Changing a nanobody against a Flavobacteriaceae lipocalin-like protein

The target is a lipocalin-like domain-containing protein from Flavobacteriaceae, possibly one domain of it: MKKLLYVLVIISLWTASNCSKIPENNDPIIGIWSKEEQNEKNSKLRQEWIFNDAYLGRHHQYQDNQKIVQTDFKWSQEEGVYTLTYPGTEMLNDKVRMQTAIDIEMLEDLQGNLFALRDSLWLCCD

The starting binder is a nanobody, numbered sequentially along its chain: EVQLQASGGGFVQPGGSLRLSCAASGSIDIFQILGWFRQAPGKEREFVSAIVEVFYGKSYYADSVKGRFTISRDNSKNTVYLQMNSLRAEDTATYYCAPVHKAVFPGDYDYWGQGTQVTVSS

Predicted complex (target, then binder):
Amino acid sequence: MKKLLYVLVIISLWTASNCSKIPENNDPIIGIWSKEEQNEKNSKLRQEWIFNDAYLGRHHQYQDNQKIVQTDFKWSQEEGVYTLTYPGTEMLNDKVRMQTAIDIEMLEDLQGNLFALRDSLWLCCD
Amino acid sequence: EVQLQASGGGFVQPGGSLRLSCAASGSIDIFQILGWFRQAPGKEREFVSAIVEVFYGKSYYADSVKGRFTISRDNSKNTVYLQMNSLRAEDTATYYCAPVHKAVFPGDYDYWGQGTQVTVSS
């Protein structure tokens, strides 16, 4: 009786001390998403969003392949809608949904406009 | 909203070539993926090829057309082309162009337009 009780207590202490890991975030939005536009001066503006597993990300803007903006963002997801916020900047929040069709992974805004495409580096290596 | 018009279909013998055109009207600033789809009589519409409007060299192909068809864009004309080589009887269909994110989900048929007929026959 006493030895079994000590074993149960020891097991409980070991499991409690090993439960310090943060739950794994496997959200499908994690990764790199890109958008490219041509402005009125025929220069190319490219944007990318790099989502990490800590509900944070990095946003880049390139003009003619030169990085002109680098900032951080926070993201969250509720009922399939992702909200991106850009603390410390004047950038407006973005709200997007994921869609996948014909092996193309896309983000759309809530008005149904294409927001960004997943970087296809993984697809091109096959 | 972008208005899309497909053209360039016709009759061709097996092994021949055609080039289809998809002309967009409206704003060319819109980030989108333009795609070619086809439908033969009695079959469901199927994906053929797509190109990202602003990502040069980012192109997608159905397995049935890889190596025979080439999608391209002329930025100055806001026009997407489908070069179809080594044509086969199985390529006979009405070809349509549409934005991919609006074209592949059920119930949104207003984007398809008239299409252009391609007939491959000896």

All structures and effects on binding described here are computed, and none has been tested by experiment.

What does Tyr56→Ser/His101→Asn do to the starting binder? It is predicted to be advantageous, and this mutant becomes the incumbent, the best design so far and the basis for further changes. In CDR3, His101 lay against the target's Glu108 and Leu114 and hydrogen-bonded to the backbone of Gly112. Asn101 keeps that bond and adds one to Glu108, a natural partner for an amide. In CDR2, serine only grazes the target's Glu36, as tyrosine did, while neighboring Phe55 gains contact with target Lys44. The added bond may help, though the two changes are not separated.

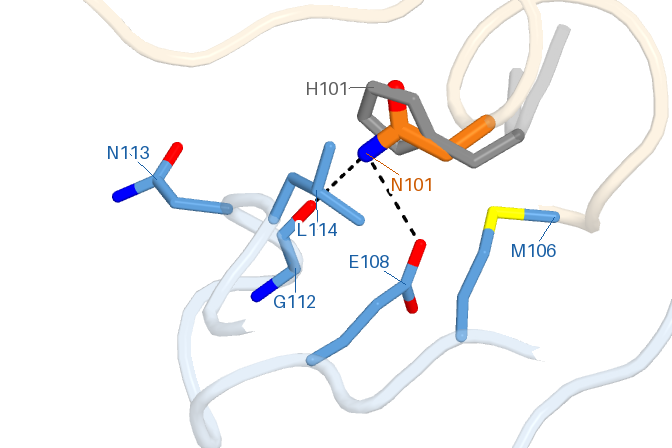
His101→Asn near target Glu108, Gly112 and Leu114, with the old side chain gray, the new one orange and target residues blue. Only one of the repeated predictions is pictured each time, with dashes for its possible hydrogen bonds; the text counts only contacts that most of the models share.

How does Phe31→Tyr/Ile33→Val in CDR1 fare? The pair is predicted to be damaging, so the incumbent stays. Phe31 rested on the target's Lys35 and the stretch from Leu114 to Leu117. Tyr31 leaves that stretch for Lys35 and Glu36, bonding backbone to backbone with the latter. Of Ile33's target partners, Ile104, Met106, Leu114 and Leu117, valine keeps only the last, and binder Phe55 loses Glu36 and Lys44. These combined losses may outweigh the new contacts, without counting against either residue alone.

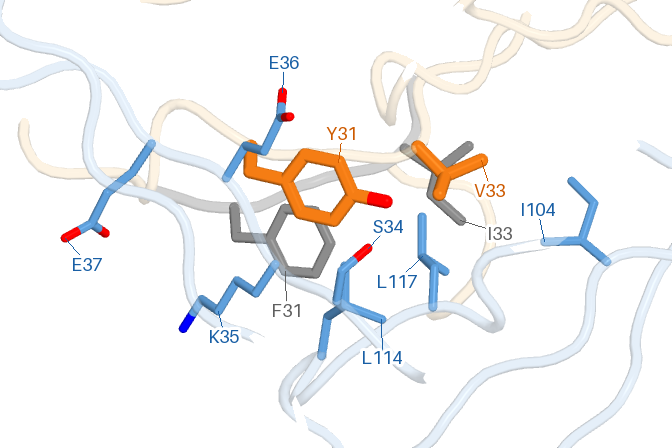
Phe31→Tyr/Ile33→Val near target Lys35, Glu36, Ile104, Leu114 and Leu117.

What about Phe55→Asp/Lys58→Tyr in CDR2 with Asn101→Thr/Val104→Ile in CDR3? This mutant is predicted to be severely damaging and is dropped. No reliable bound structure emerges, so only the old contacts offer clues. Phe55 lay on the target's Glu36 and Lys44, and aspartate would put a negative charge near that glutamate. Threonine may be unable to make Asn101's two hydrogen bonds. Val104 touched target Ala101, and Lys58 had no stable partner.

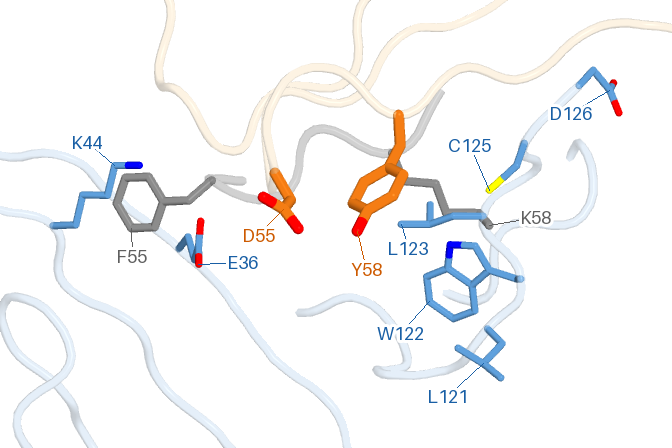
Phe55→Asp/Lys58→Tyr with target Glu36, Lys44, Trp122 and Leu123.

How does CDR2 take Val54→Gly/Phe55→Tyr? The prediction is advantageous, and the mutant is the new incumbent. Glycine gives up most of valine's contact with the target's Glu36, but Tyr55 keeps Glu36 and Lys44 and also reaches Arg46. A ring with a polar tip plausibly suits these long, charged side chains, and glycine may let the loop settle. The gain comes even though binder Lys102 loses a hydrogen bond to target Gly112.

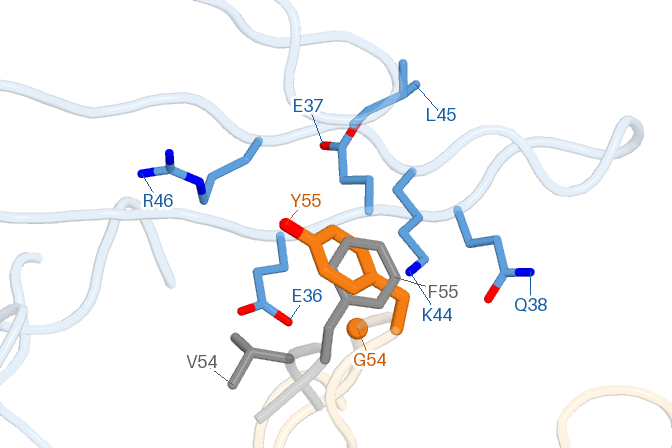
Val54→Gly/Phe55→Tyr beside target Glu36, Lys44 and Arg46.

What follows from Ile28→Thr/Phe31→Tyr in CDR1 and Glu53→Pro/Lys58→Arg in CDR2? Together they are predicted to be advantageous, and all four enter the incumbent. Phe31 has no consistent contact by this stage, whereas Tyr31 lies against the target's Lys35, Glu37 and Leu114 and hydrogen-bonds to the Glu36 backbone. Glu53 only brushed the like-charged Glu36, while nonpolar Pro53 sits on Leu114. Thr28 and Arg58 have no stable partners, so positions 31 and 53 are the likelier contributors. Tyr31 was part of a losing pair earlier, which suggests that its surroundings matter.

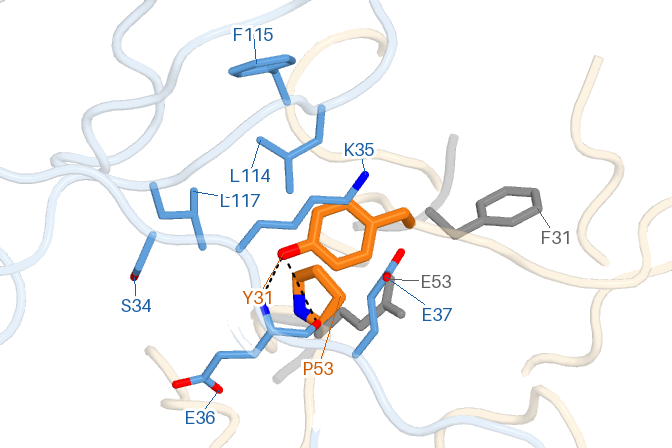
Phe31→Tyr/Glu53→Pro near target Lys35, Glu36, Glu37 and Leu114, with the old binder laid onto the new pose.

What happens with Tyr31→Ala in CDR1 and Gly54→Ala in CDR2? The mutant is predicted to be damaging and is set aside. Ala31 retains only a faint touch on the target's Leu114, losing the ring's packing and hydrogen bond, and binder Ile33 comes off Leu117. Ala54 meets target Glu36 more fully than glycine did, but one methyl group seems a poor exchange for a tyrosine.

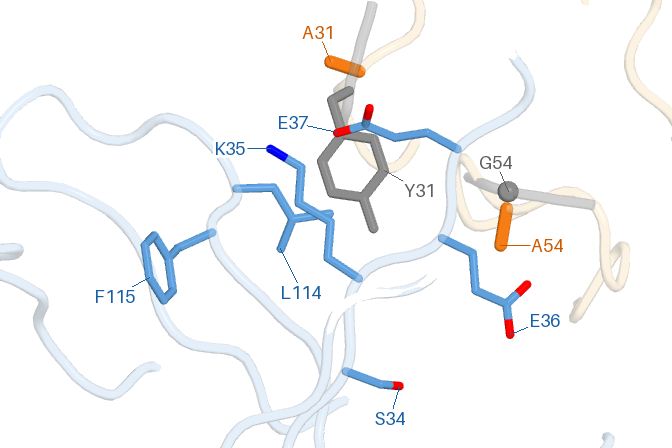
Tyr31→Ala/Gly54→Ala near target Lys35, Glu36, Glu37 and Leu114.

How does the CDR2 run Gly54→Ala/Tyr55→Ile/Ser56→Arg/Gly57→Leu compare? It too is predicted to be damaging, leaving the incumbent in place. Ile55 holds the target's Glu36, with a backbone hydrogen bond, but loses Lys44. Ser56 had come to bond to Glu36 through both backbone and side chain, whereas Arg56 lies on target Leu123. Ala54 and Leu57 add little, and binder Tyr31 loses its hydrogen bond. A weaker hold around Glu36 is a plausible cause.

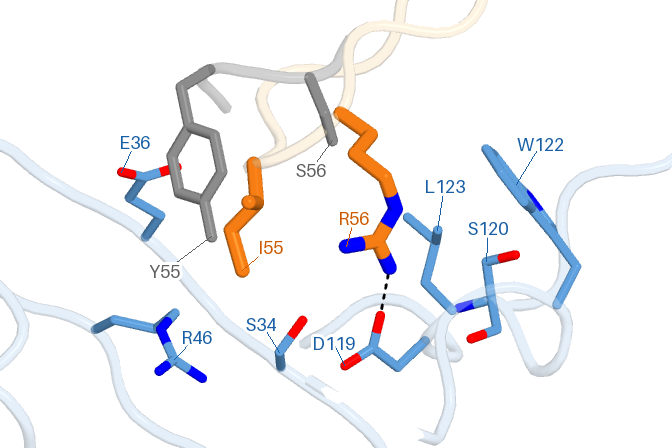
Tyr55→Ile/Ser56→Arg with target Glu36, Arg46 and Leu123, the old binder laid onto the new pose.

What is the effect of Ile33→Val in CDR1 with Gly107→Asn in CDR3? This pair is predicted to be advantageous and is carried forward. Valine gives up the target's Ile104 and Met106 and keeps Leu117, while binder Val100 now meets Met106. Position 107 has no lasting contact before or after. A shorter side chain at 33 might let CDR3 approach, but the contacts do not clearly explain the gain, and the same change appeared earlier in a losing pair.

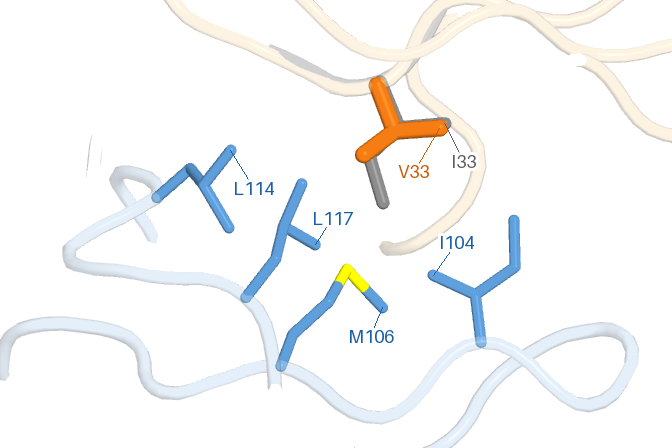
Ile33→Val facing target Ile104, Met106, Leu114 and Leu117.

And Val33→Trp in CDR1 with Tyr55→Leu in CDR2? The modeled effect is severely damaging, and neither is kept. Trp33 reaches beyond Leu117 to the target's Ala101, Ile102, Ile104 and Met106, but the binder shifts. Its Tyr31 and Gln32 lose hydrogen bonds to the backbones of target Glu36 and Gly112, and its Pro53 leaves Leu114. Leu55 keeps target Glu36 and Lys44 but lacks the Glu37 contact Tyr55 had acquired. The bulky indole may gain its packing by displacing the rest of the interface.

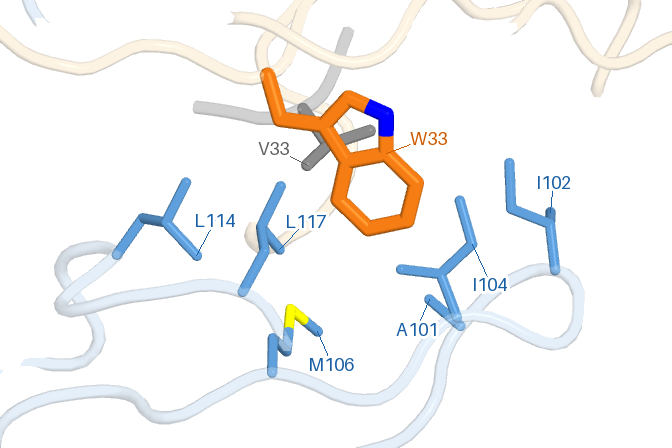
Val33→Trp among target Ala101, Ile102, Ile104, Met106 and Leu117.

Where does Tyr31→Ile/Gly54→Leu/Tyr55→Phe/Lys102→Glu, spanning all three CDRs, lead? To a mutant predicted to be very damaging, which is discarded. Ile31 only skims the surface that tyrosine covered and makes no hydrogen bond. Leu54 settles against the target's Glu36 and Leu117, and Phe55 keeps tyrosine's partners and adds Gln38, yet binder Ser56 loses both bonds to Glu36. Glu102 hardly reaches the target. Added nonpolar contact apparently cannot replace the polar bonds.

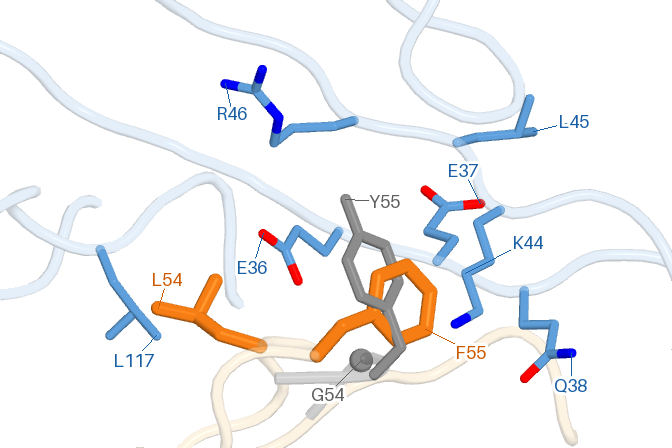
Gly54→Leu/Tyr55→Phe near target Glu36, Gln38, Lys44 and Leu117.

What comes of Tyr31→Ile in CDR1 with Pro53→Leu in CDR2? These are predicted to be severely damaging, and the incumbent stands. Both old residues lay on the target's Leu114, and neither replacement finds a stable partner. The binder moves, its Gln32 losing the bond to target Gly112 and its Asn101 the bond to Glu108. Isoleucine and leucine are hydrophobic enough for Leu114, so the shapes of the two rings may be what matters.

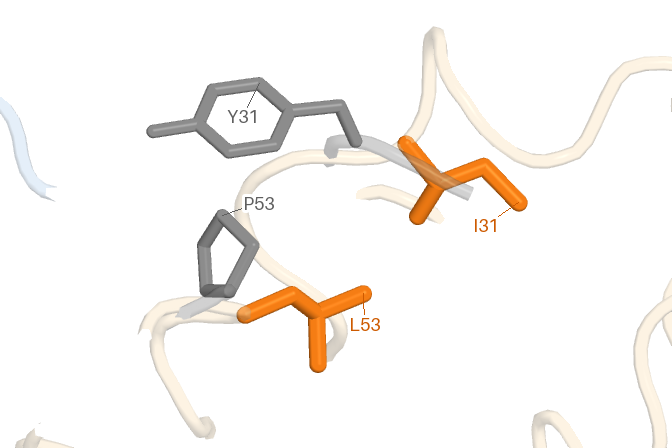
Tyr31→Ile/Pro53→Leu, with the old binder laid onto the new pose and no target residue close enough to draw.

How does Tyr31→Trp/Tyr55→Arg/Arg58→Tyr/Lys102→His, again across the three CDRs, turn out? It is predicted to be very damaging and is not adopted. Trp31 covers the target's Lys35, Glu36, Leu114 and Leu117, but lacks tyrosine's hydrogen bond and its contact with Glu37. Arg55 makes a backbone bond to Glu36 yet ends up beside the target's Arg46, where like charges probably repel. Tyr58 and His102 make little or no contact, and the binder's Gln32 and Pro53 lose their usual partners.

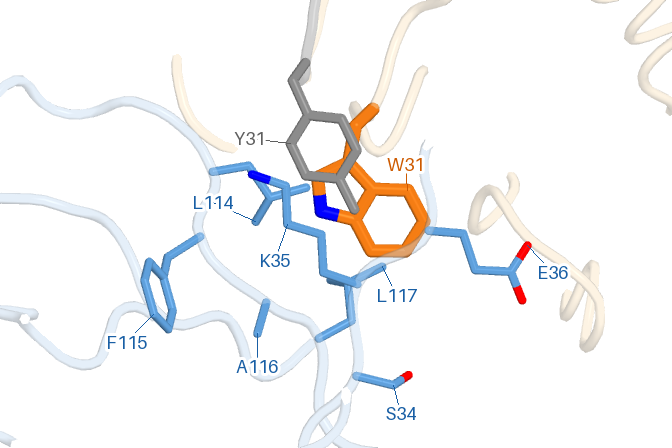
Tyr31→Trp near target Lys35, Glu36, Leu114 and Leu117.

What do Gly57→Asp in CDR2 and Phe105→Pro in CDR3 do? They are predicted to be tolerated, with about the same result as the incumbent, which is retained. Neither position holds the target consistently before or after, which probably explains why such different side chains matter so little.

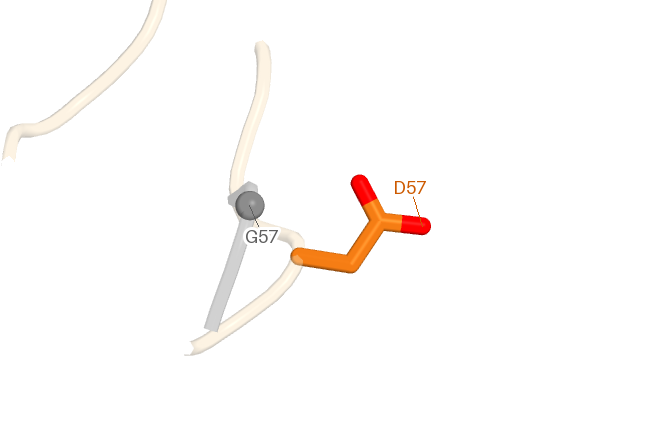
Gly57→Asp, with no target residue close enough to draw.

How about Val33→Phe in CDR1 with Arg58→Thr in CDR2? The prediction is damaging, so both are left behind. Phe33 adds the target's Ile104 and Met106 to Leu117, while Thr58 loses only arginine's glancing contacts. As in the Trp33 mutant, binder Gln32 loses its bond to target Gly112 and Pro53 leaves Leu114. The repetition suggests that a ring at 33 disturbs its neighbors.

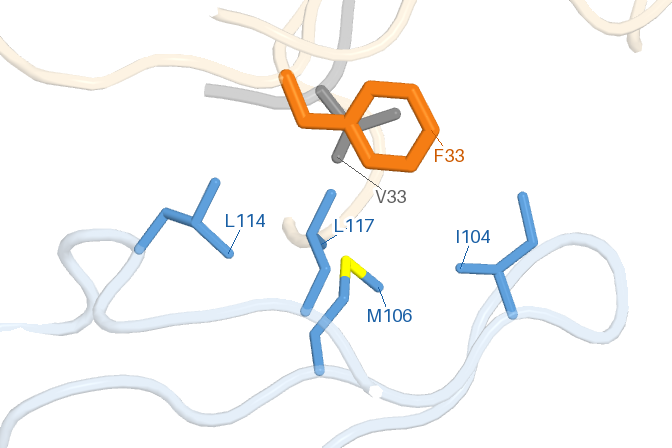
Val33→Phe facing target Ile104, Met106, Leu114 and Leu117.

What results from Tyr31→Thr/Gly54→Arg/Tyr55→Asp/Val100→Asp, in all three CDRs? The set is predicted to be severely damaging and is rejected. Modeling yields no trustworthy complex. Both tyrosines that covered the target's Glu36 and Glu37 are gone, with Asp55 bringing a like charge toward them and Arg54 adding bulk. Asp100 replaces a valine that rested on the target's nonpolar Met106. Any of these could contribute.

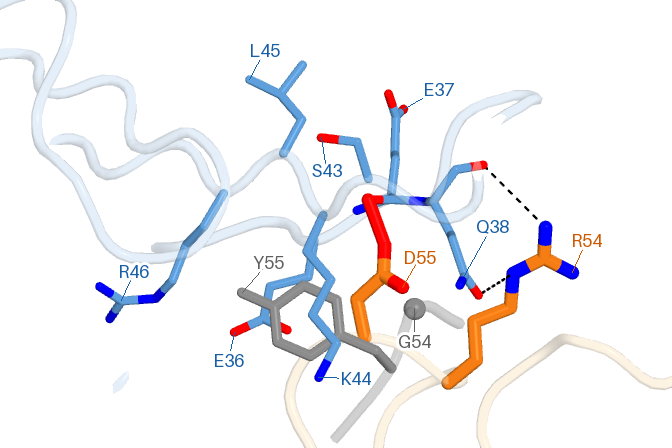
Gly54→Arg/Tyr55→Asp with target Glu36, Glu37, Lys44 and Arg46.

What does the binder make of Val33→Arg in CDR1 and Ala50→Leu in CDR2? This mutant is also predicted to be severely damaging, and the incumbent remains. Again no dependable structure is found. Val33 lay on the target's Leu117 and Ala50 just reached Ile104, so the changes would presumably push a charge and extra bulk into a hydrophobic patch.

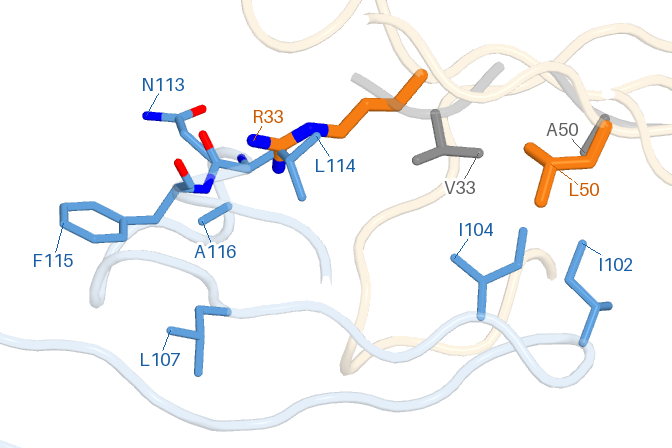
Val33→Arg/Ala50→Leu near target Ile102, Ile104 and Leu114, with the mutant laid onto the earlier design's pose.

What of Tyr55→Phe/Arg58→Lys in CDR2 with Val100→Asn/Asn101→Phe in CDR3? The combination is predicted to be very damaging and is not kept. Asn100 takes over Asn101's bonds to the target's Glu108 and Gly112, while Phe101 lies on Ala101, Ile102 and Ile104. The binder shifts, with its Val33 leaving target Leu117 and its Gln32 losing Gly112. Phe55 loses target Glu37, and Lys58 has no stable partner. Making the same bonds from one position earlier may pull the other loops out of place.

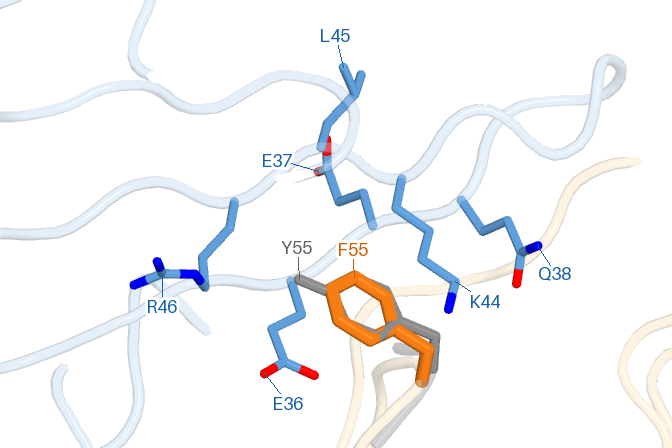
Tyr55→Phe beside target Glu36, Glu37, Lys44 and Arg46.

How do Tyr31→Leu in CDR1 and Asn101→Asp in CDR3 compare with the incumbent? They are predicted to be damaging and are dropped. Leu31 abandons the target's Lys35 to Glu37 strand for Asn113 and a backbone bond with Leu114. Aspartate resembles asparagine in shape but lacks its side-chain hydrogen-bond donor. It loses the bonds to target Glu108 and Gly112 and sits near Glu108's negative charge, which is probably unfavorable.

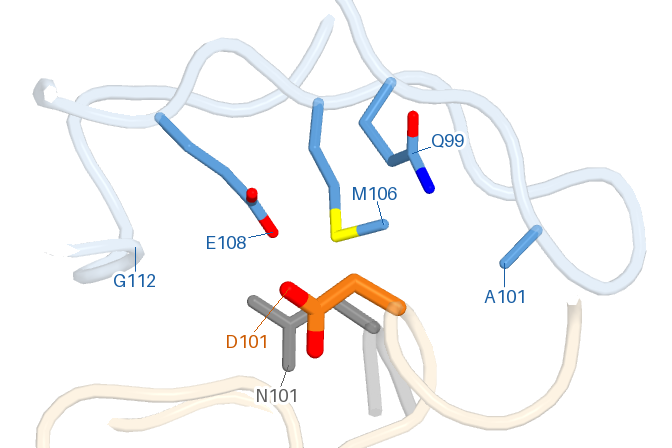
Asn101→Asp near target Met106, Glu108 and Gly112.

The best design overall is the incumbent established by Ile33→Val/Gly107→Asn. It is predicted to bind far better than the start, with a confidently modeled interface, and it also carries Ile28→Thr/Phe31→Tyr/Glu53→Pro/Val54→Gly/Phe55→Tyr/Tyr56→Ser/Lys58→Arg/His101→Asn.

Its sequence is: EVQLQASGGGFVQPGGSLRLSCAASGSTDIYQVLGWFRQAPGKEREFVSAIVPGYSGRSYYADSVKGRFTISRDNSKNTVYLQMNSLRAEDTATYYCAPVNKAVFPNDYDYWGQGTQVTVSS

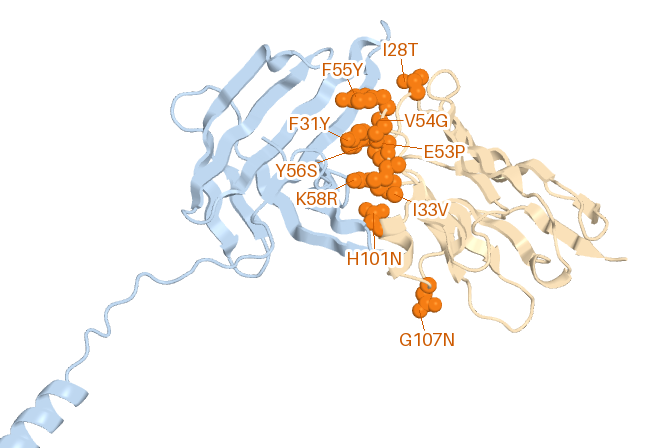
The whole final complex, with the target pale blue, the binder pale orange and side chains that differ from the start as orange spheres.

So what does this target want from a binder? Along its charged strands, the predictions favor tyrosines at binder positions 31 and 55, covering target Lys35, Glu36, Glu37 and Lys44, with Gly54 and a Ser56 that hydrogen-bonds to Glu36. They also favor neutral amides: Asn101 bonding to target Glu108 and the Gly112 backbone, and Gln32 to that same backbone. On the hydrophobic patch they favor compact nonpolar side chains, with binder Val33 and Val52 on Leu117, Pro53 on Leu114 and Val100 on Met106, while framework Phe47 and Tyr60 rest on target Ile102 and Ile104.

The predictions argue against replacing Tyr31, placing a large ring or arginine at 33, putting either charge at 55 or an acid at 101, and moving the asparagine from 101 to 100. Positions 57 and 105 appear more permissive. Since every mutant combines changes, these preferences are inferences, but extra packing repeatedly fares poorly when the hydrogen bonds to the target's Glu36, Glu108 or Gly112 are lost with it.